# Editing a minibinder against a Pseudomonas transposase

The target was a transposase from Pseudomonas, possibly a single domain of it.

Target sequence: MPNIHNCKQCGISLANKYGNARHCSHACRSKTWRQLQTRTISVKLKLTISQFDILKRQAENLNLLINQLIINRATSASGCVHP

Starting binder: GKRLLDKAQFWFEYDESSYGPNLFVEIEFYEEDGEIWLEVTVYYPSEEYKKYAMLAANFIAYHLLANLFPGNKEYIKKAKKYKKKFLKELKKLQ

Predicted structure:
């Protein structure tokens, strides 16, 4: 009987593979391995609606998308903070 | 439920030499139950990096807020606190 499994990563049938294969390719196997090795820590902070409105206005004033502003400010090496 | 307002992703590398652990970072702003949330998620490769990842996540969150809202001194204080802590932890890992 051919392999009865689907690829653990992408879901494609493995009927054309040897009976113990669990992935369709080396790329999918590597991705599964990386996902099993990833662990997460999350920090969750509340913002006021007023603070979010300020964020939107900052992005508009700088002619940036909000995600561009976030990356810019989060990764800034200078870490400039003005009182 | 949760409604995504914006998302950003990047690799966090503090040491310019790139010998320290590279952490994948996701930053989300979302609305939930009428409230706005900032969530910083850091992906770490193994258990020995968990403390470093937690400190880095807190630093990134408060560093971002301090830059976005410079009139809030508490964000500045917390960013400085977590910066000192994660740098100390990074030295233990090297």
């Amino acid at each position: 009987m051919p392999n009865i499994h689907n690829c653990k990563q992408c879901g494609i049938s493995l009927a054309n593979k040897y009976g113990n294969a669990r992935h369709c390719s080396h790329a999918c196997r590597s991705k599964t391995w990386r996902q099993l090795q990833t662990r997460t820590i999350s920090v969750k902070l509340k913002l006021t609606i007023s603070q979010f409105d300020i964020l939107k206005r900052q992005a508009e004033n700088l002619n940036l998308l909000i995600n561009q502003l976030i990356i810019n400010r989060a990764t800034s090496a200078s870490g400039c903070v003005h009182p | 439920g949760k409604r995504l307002l914006d998302k950003a992703q990047f690799w966090f590398e503090y040491d310019e030499s790139s010998y320290g652990p590279n952490l994948f970072v996701e930053i989300e702003f979302y609305e939930e139950d009428g409230e706005i949330w900032l969530e910083v998620t850091v992906y770490y490769p193994s258990e020995e990096y968990k403390k470093y990842a937690m400190l880095a996540a807190n630093f990134i969150a408060y560093h971002l807020l301090a830059n976005l809202f410079p009139g809030n001194k508490e964000y500045i204080k917390k960013a400085k606190k977590y910066k000192k802590k994660f740098l100390k932890e990074l030295k233990k890992l090297q």

Every structure and outcome here came from a prediction model, and no binding was measured.

## 1. L38V

The starting binder served as the template, the best design so far. Its L38, in strand 3, formed a backbone hydrogen bond with target L45 and rested against target L47.

Shortening it to valine was predicted to be harmless. V38 kept the bond and leaned on target L45 instead. Valine suits β-strands, and probably just traded one hydrophobic neighbour for another.

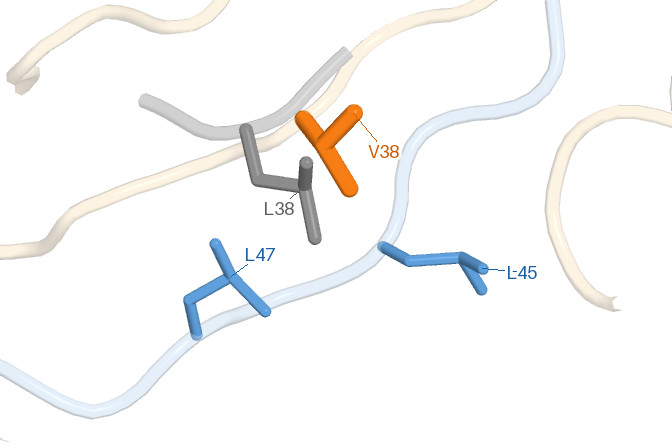
L38V near target L45 and L47, with the old side chain gray, the new one orange and target residues blue. In every panel, a dashed line is a polar contact in that particular model; the text counts only contacts that most of the models share.

## 2. E35D + E39R

In binder strand 3, E35 formed a salt bridge with target K46, and E39 hydrogen-bonded to target S42.

The mutant ranked level with the template. D35 preserved the salt bridge, while R39 touched target S42 without the hydrogen bond, suggesting that this bond was dispensable.

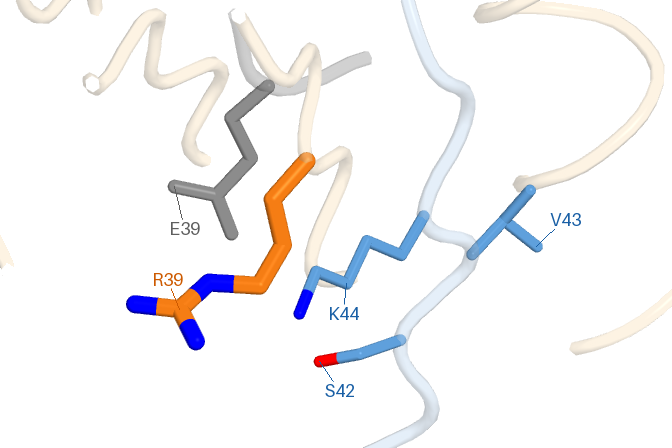
E39R beside target S42, V43 and K44.

## 3. K7R

Binder K7, in strand 1, only grazed target N67.

Arginine came out ahead in the prediction, and this mutant became the template. R7 kept the positive charge and the same marginal contact, so the contacts did not explain the gain.

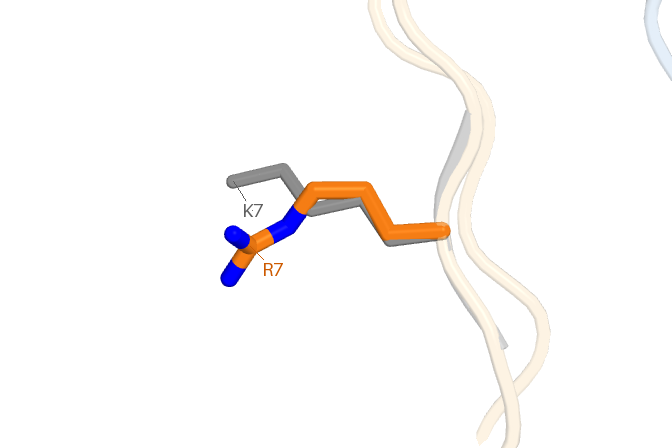
K7R, with the old binder laid onto the new pose and no target residue close enough to draw.

## 4. D6I + K78E

Binder D6, in strand 1, lay against target I66. Binder K78, in helix 2, had no lasting contact with the target.

This mutant ranked better, and both edits joined K7R in the template. I6 reached target F52 as well as I66. Binder F10 and F24 gained contacts with target I71 and W33, respectively, while binder L38 lost target L47. Replacing a charge with a hydrocarbon side chain plausibly suited the oily F52–I66 patch, though its effect could not be separated from that of K78E.

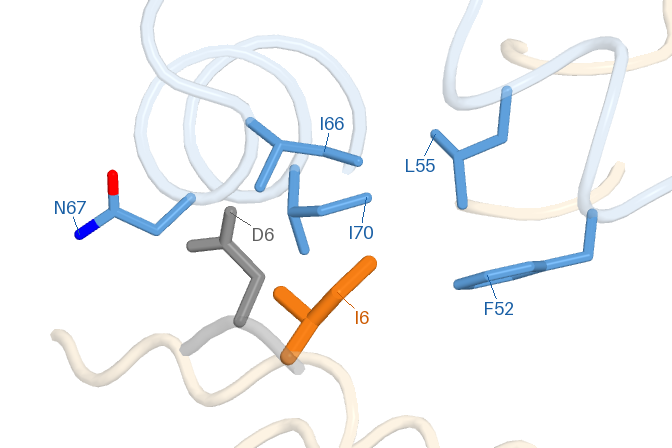
D6I among target F52, L55, I66, N67 and I70.

## 5. Y14E + P45M

Binder Y14, in strand 1, made no persistent target contact. Binder P45, in the loop after strand 3, hydrogen-bonded through its backbone to target R39.

The prediction showed no real change, so the template stayed. M45 kept the bond and reached target T32 and L36, while E14 brushed target V81. The added contacts may have been too peripheral to matter.

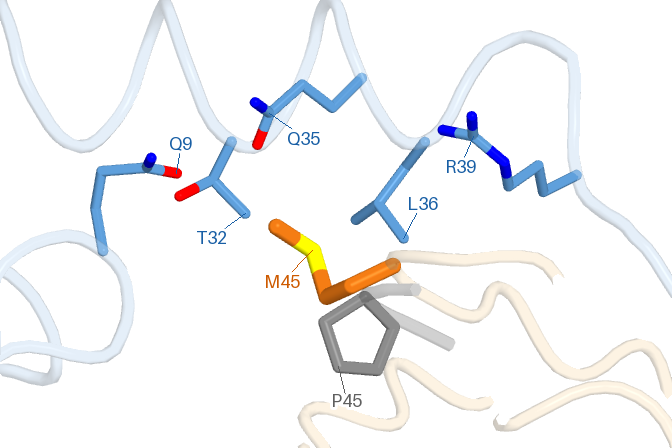
P45M near target Q9, T32, Q35, L36 and R39.

## 6. E32R + P45E

Binder E32, in strand 2, formed a salt bridge with target K44, and binder P45 had its backbone bond to target R39.

Together the edits were predicted to be harmless, and neither was kept. R32 and binder Y30 both lost touch with target K44. E45 retained the backbone bond, touched target L36 and formed a salt bridge with target K8. The new charge pair may have offset the lost one, or neither counted for much.

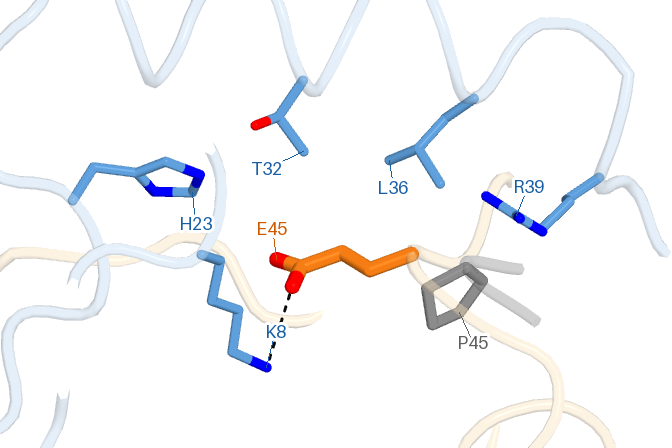
P45E near target K8, H23, T32, L36 and R39.

## 7. L5M + N67L

Binder L5, in strand 1, rested on target F52. Binder N67, in helix 1, hydrogen-bonded to target S76 and the backbone of target R73.

The mutant came out far behind in the prediction and was discarded. M5 lost target F52, and neighbouring binder I6 lost target F52 and I66. L67 touched only target A77, its side chain unable to hydrogen-bond as asparagine's amide had. Loss of the hydrophobic grip, the polar anchor or both could explain the drop.

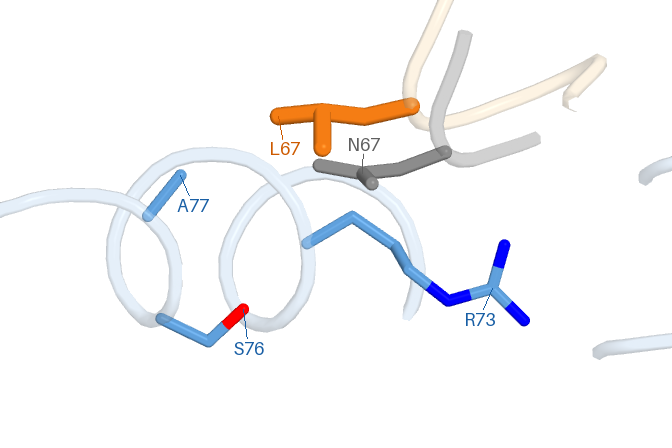
N67L beside target R73, S76 and A77.

## 8. H63R

Binder H63, in helix 1, touched target A74 and S78 and hydrogen-bonded to the backbone of target S76.

With arginine there, the ranking held steady and the template was retained. R63 bonded to the backbone of target A74 and S76. Both side chains can donate hydrogen bonds, which probably let one stand in for the other.

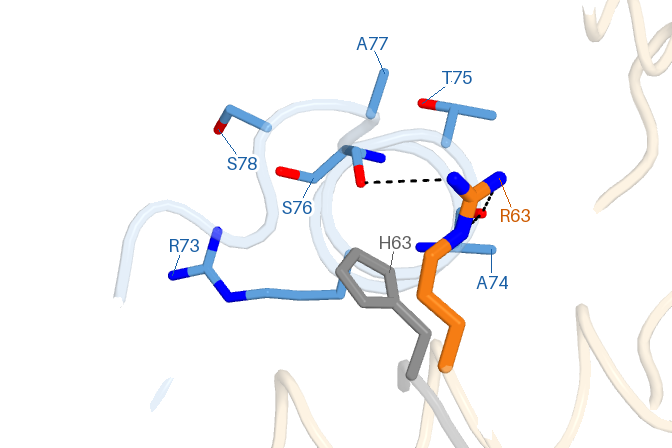
H63R along target R73 to S78.

## 9. L68K

Binder L68, at the end of helix 1, nestled against target L55, L69 and R73, with a backbone hydrogen bond to target Q58.

Lysine was predicted to be very harmful and was rejected. The pose shifted: K68 touched target L55 and L65 and hydrogen-bonded to target Q58, but left target L69 and R73. Binder I6 and A8 also lost target F52 and I70, respectively. A charge was probably costly in this leucine-lined site, and the disturbance appeared to spread to strand 1.

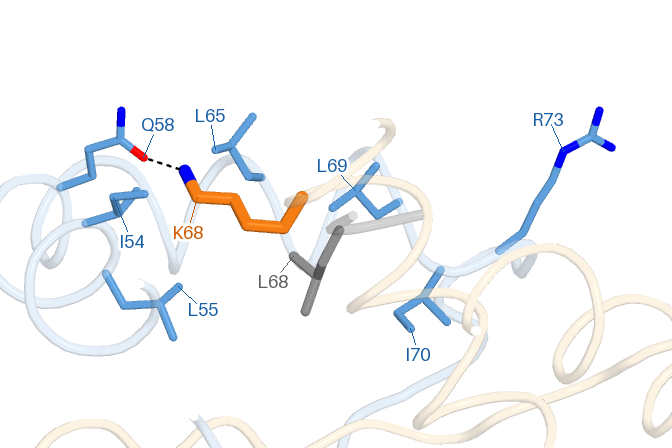
L68K among target I54, L55, Q58, L65, L69, I70 and R73.

## 10. E35H + L68V

Binder E35 paired with target K46, while binder L68 sat against target L55, L69 and R73.

This mutant finished even with the template, which stayed. H35 touched target K46 without a salt bridge. V68 lost target L69 but kept the rest, including the backbone bond to target Q58. Set beside L68K, this suggested that being nonpolar mattered more here than having leucine's full size.

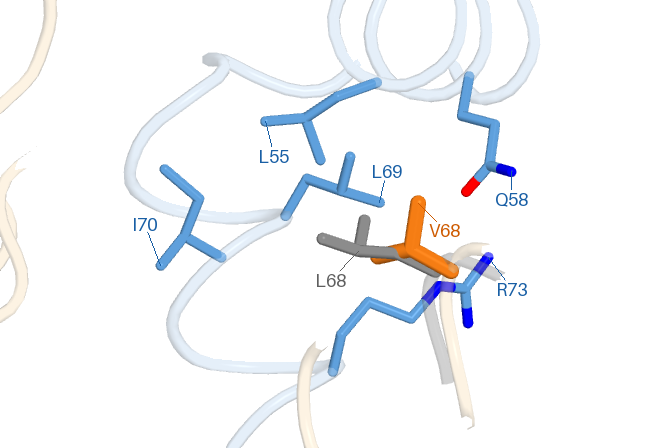
L68V among target L55, Q58, L69, I70 and R73.

## 11. I36L + H63N

Binder I36, in strand 3, paired its backbone with target L47 and touched target L47, I49 and F52. Binder H63 bonded to the backbone of target S76.

The pair ranked neither better nor worse and was not adopted. L36 reproduced isoleucine's contacts, and N63 bonded to the backbone of target A74 and S76. Each replacement apparently supplied the same chemistry in a different shape.

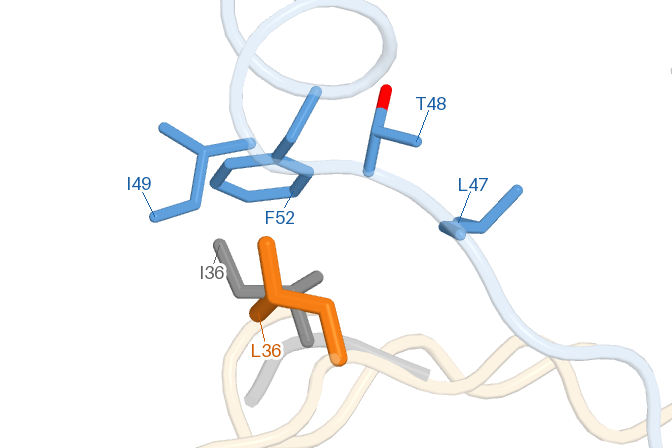
I36L beside target L47, T48, I49 and F52.

## 12. Y19K + L38V

Binder Y19, in a loop, had no stable target contact. In this template, binder L38 offered only its backbone bond to target L45.

The predicted effect was neutral, leaving the template in place. K19 stayed clear of the target, and V38 added side-chain contact with target L45, seemingly too little to register.

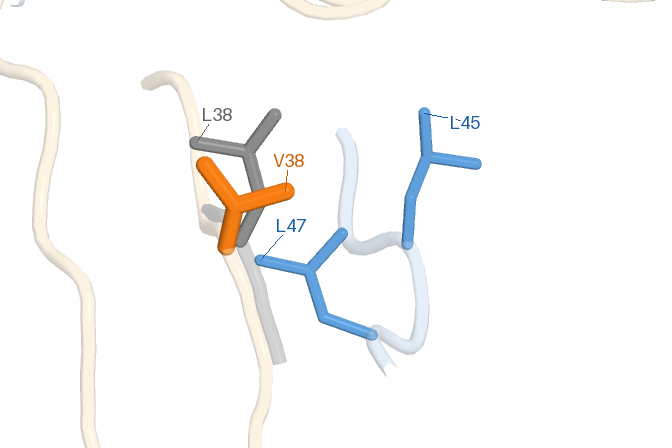
L38V beside target L45 and L47.

## 13. Q9E

Binder Q9, in strand 1, just skimmed target I71.

Glutamate was predicted to be harmless but was not carried forward. E9 made the same faint contact, so its charge probably lay outside the packed interface.

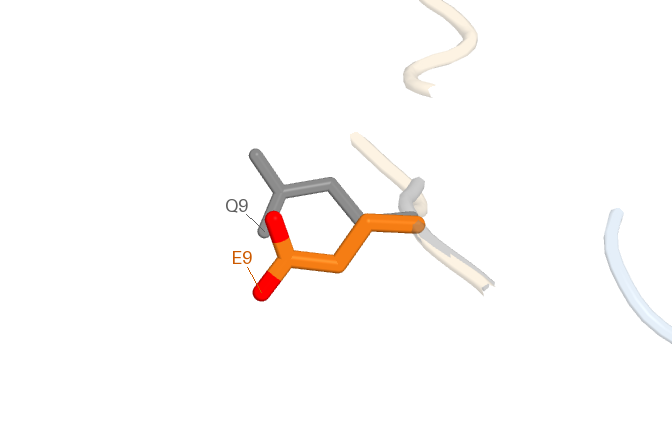
Q9E, with no target residue near enough to show.

## 14. Y14L + W37S

Binder Y14 had no firm hold on the target, whereas binder W37, in strand 3, spread across target K44, L45 and K46.

The mutant tied with the template and was set aside. L14 made no lasting contact, and S37 touched only target K44. Despite its size, the tryptophan apparently added little to the backbone pairing on either side of it.

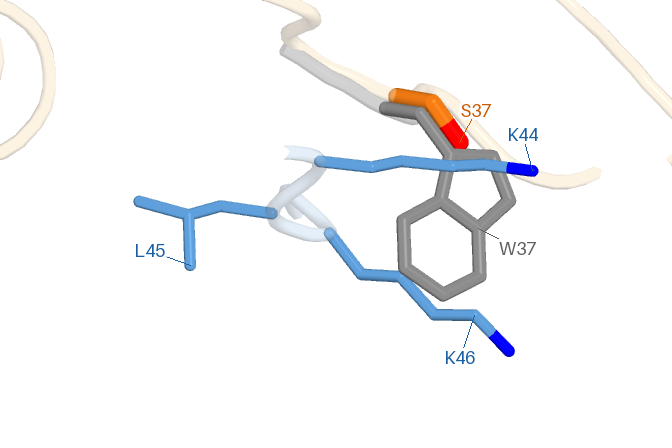
W37S beside target K44, L45 and K46.

## 15. L38V

Binder L38, backbone-bonded to target L45, was changed to valine alone, now in the template carrying D6I + K7R + K78E.

The ranking was essentially unchanged, as the template remained. V38 again kept the bond and touched target L45. Binder F24 and Y43 lost target W33 and L36, respectively, hinting that those contacts were expendable.

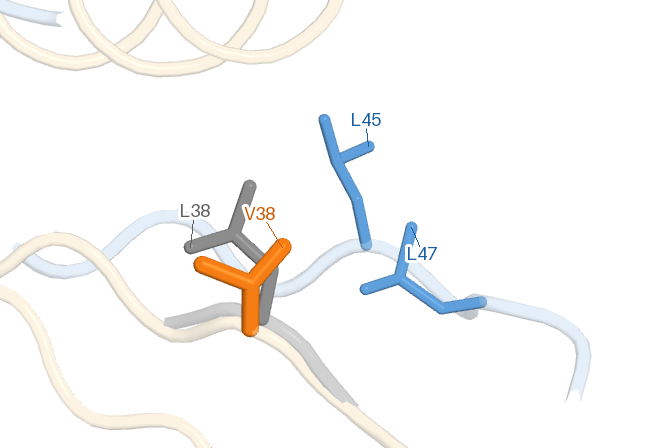
L38V next to target L45 and L47.

## 16. E35R + Y44F

In binder strand 3, E35 formed its salt bridge with target K46. Binder Y44 paired its backbone with target R39 and lay across target R39, T40 and I41.

The prediction put this mutant on a par with the template, so neither edit was kept. F44 retained tyrosine's contacts, suggesting that the hydroxyl was unnecessary. R35 placed a positive charge near target K46 at no evident cost, perhaps because water could screen it.

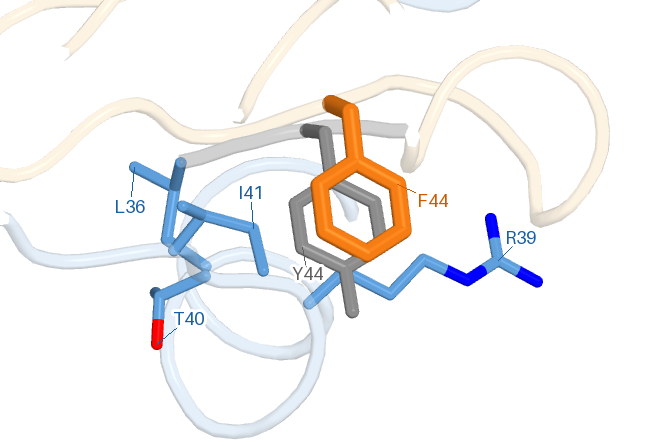
Y44F near target L36, R39, T40 and I41.

## 17. E16K + P21E

Binder loop residues E16 and P21 lightly brushed target C80 and K8, respectively.

These edits were predicted to make little difference and were dropped. K16 had no consistent contact, and E21 only grazed target R22. Both probably sat too far out for their charges to matter.

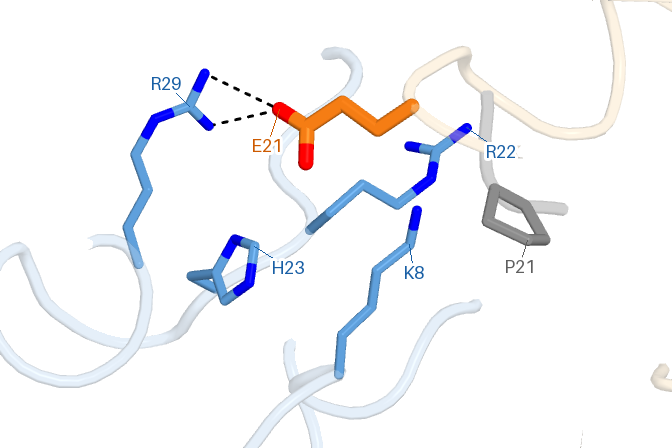
P21E near target K8, R22, H23 and R29, with the old binder laid onto the new pose.

## 18. W11M + Y14N

In binder strand 1, W11 leaned on target R29, while Y14 made no sustained target contact.

The mutant ranked about the same, and the template stood. Neither new residue engaged the target, and binder F10, F24 and Y43 lost target I71, W33 and L36, respectively. These contacts, too, seemed secondary.

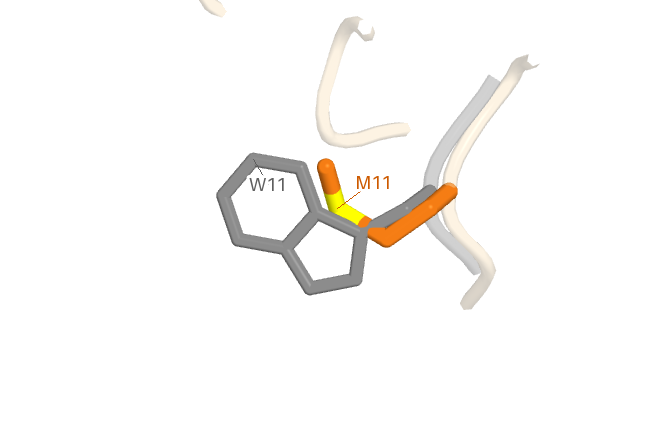
W11M, with the old binder laid onto the new pose and no target residue within drawing range.

## What the predictions favor

The best design carried D6I + K7R + K78E. It ranked far better than the start and had a confidently predicted interface.

Final binder: GKRLLIRAQFWFEYDESSYGPNLFVEIEFYEEDGEIWLEVTVYYPSEEYKKYAMLAANFIAYHLLANLFPGNKEYIKEAKKYKKKFLKELKKLQ

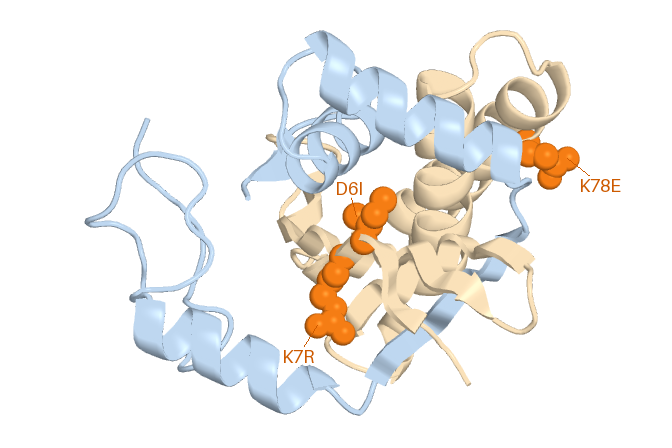
The final complex, with the target pale blue, the binder pale orange and side chains that differ from the start as orange spheres.

The predictions favored a binder whose strand 3 paired with the target's R39–L47 stretch through the backbones of binder I36, L38, V40, V42 and Y44. Side chains along this strand were forgiving: position 35 accepted either charge, 37 accepted serine, and 38 accepted valine.

Beside that strand, the target's hydrophobic surface around F52, L55, I66, L69 and I70 called for nonpolar partners: binder L5, I6, A8, F29, I36, L64 and L68. Of these, A8, F29 and L64 were never edited, so their roles rested on contacts alone. Leucine also served at 36, and valine at 68. Near target R73–S76, the predictions favored hydrogen-bond donors, with histidine, arginine or asparagine at binder 63 and, less certainly, asparagine at 67. R7 was worth keeping, though its benefit was unexplained, as was E78, which was tested only with I6.

The changes to avoid were lysine at binder 68, probably along with other charges in that site, and the combination L5M + N67L. Adding contacts or charges at the rim brought no predicted gain.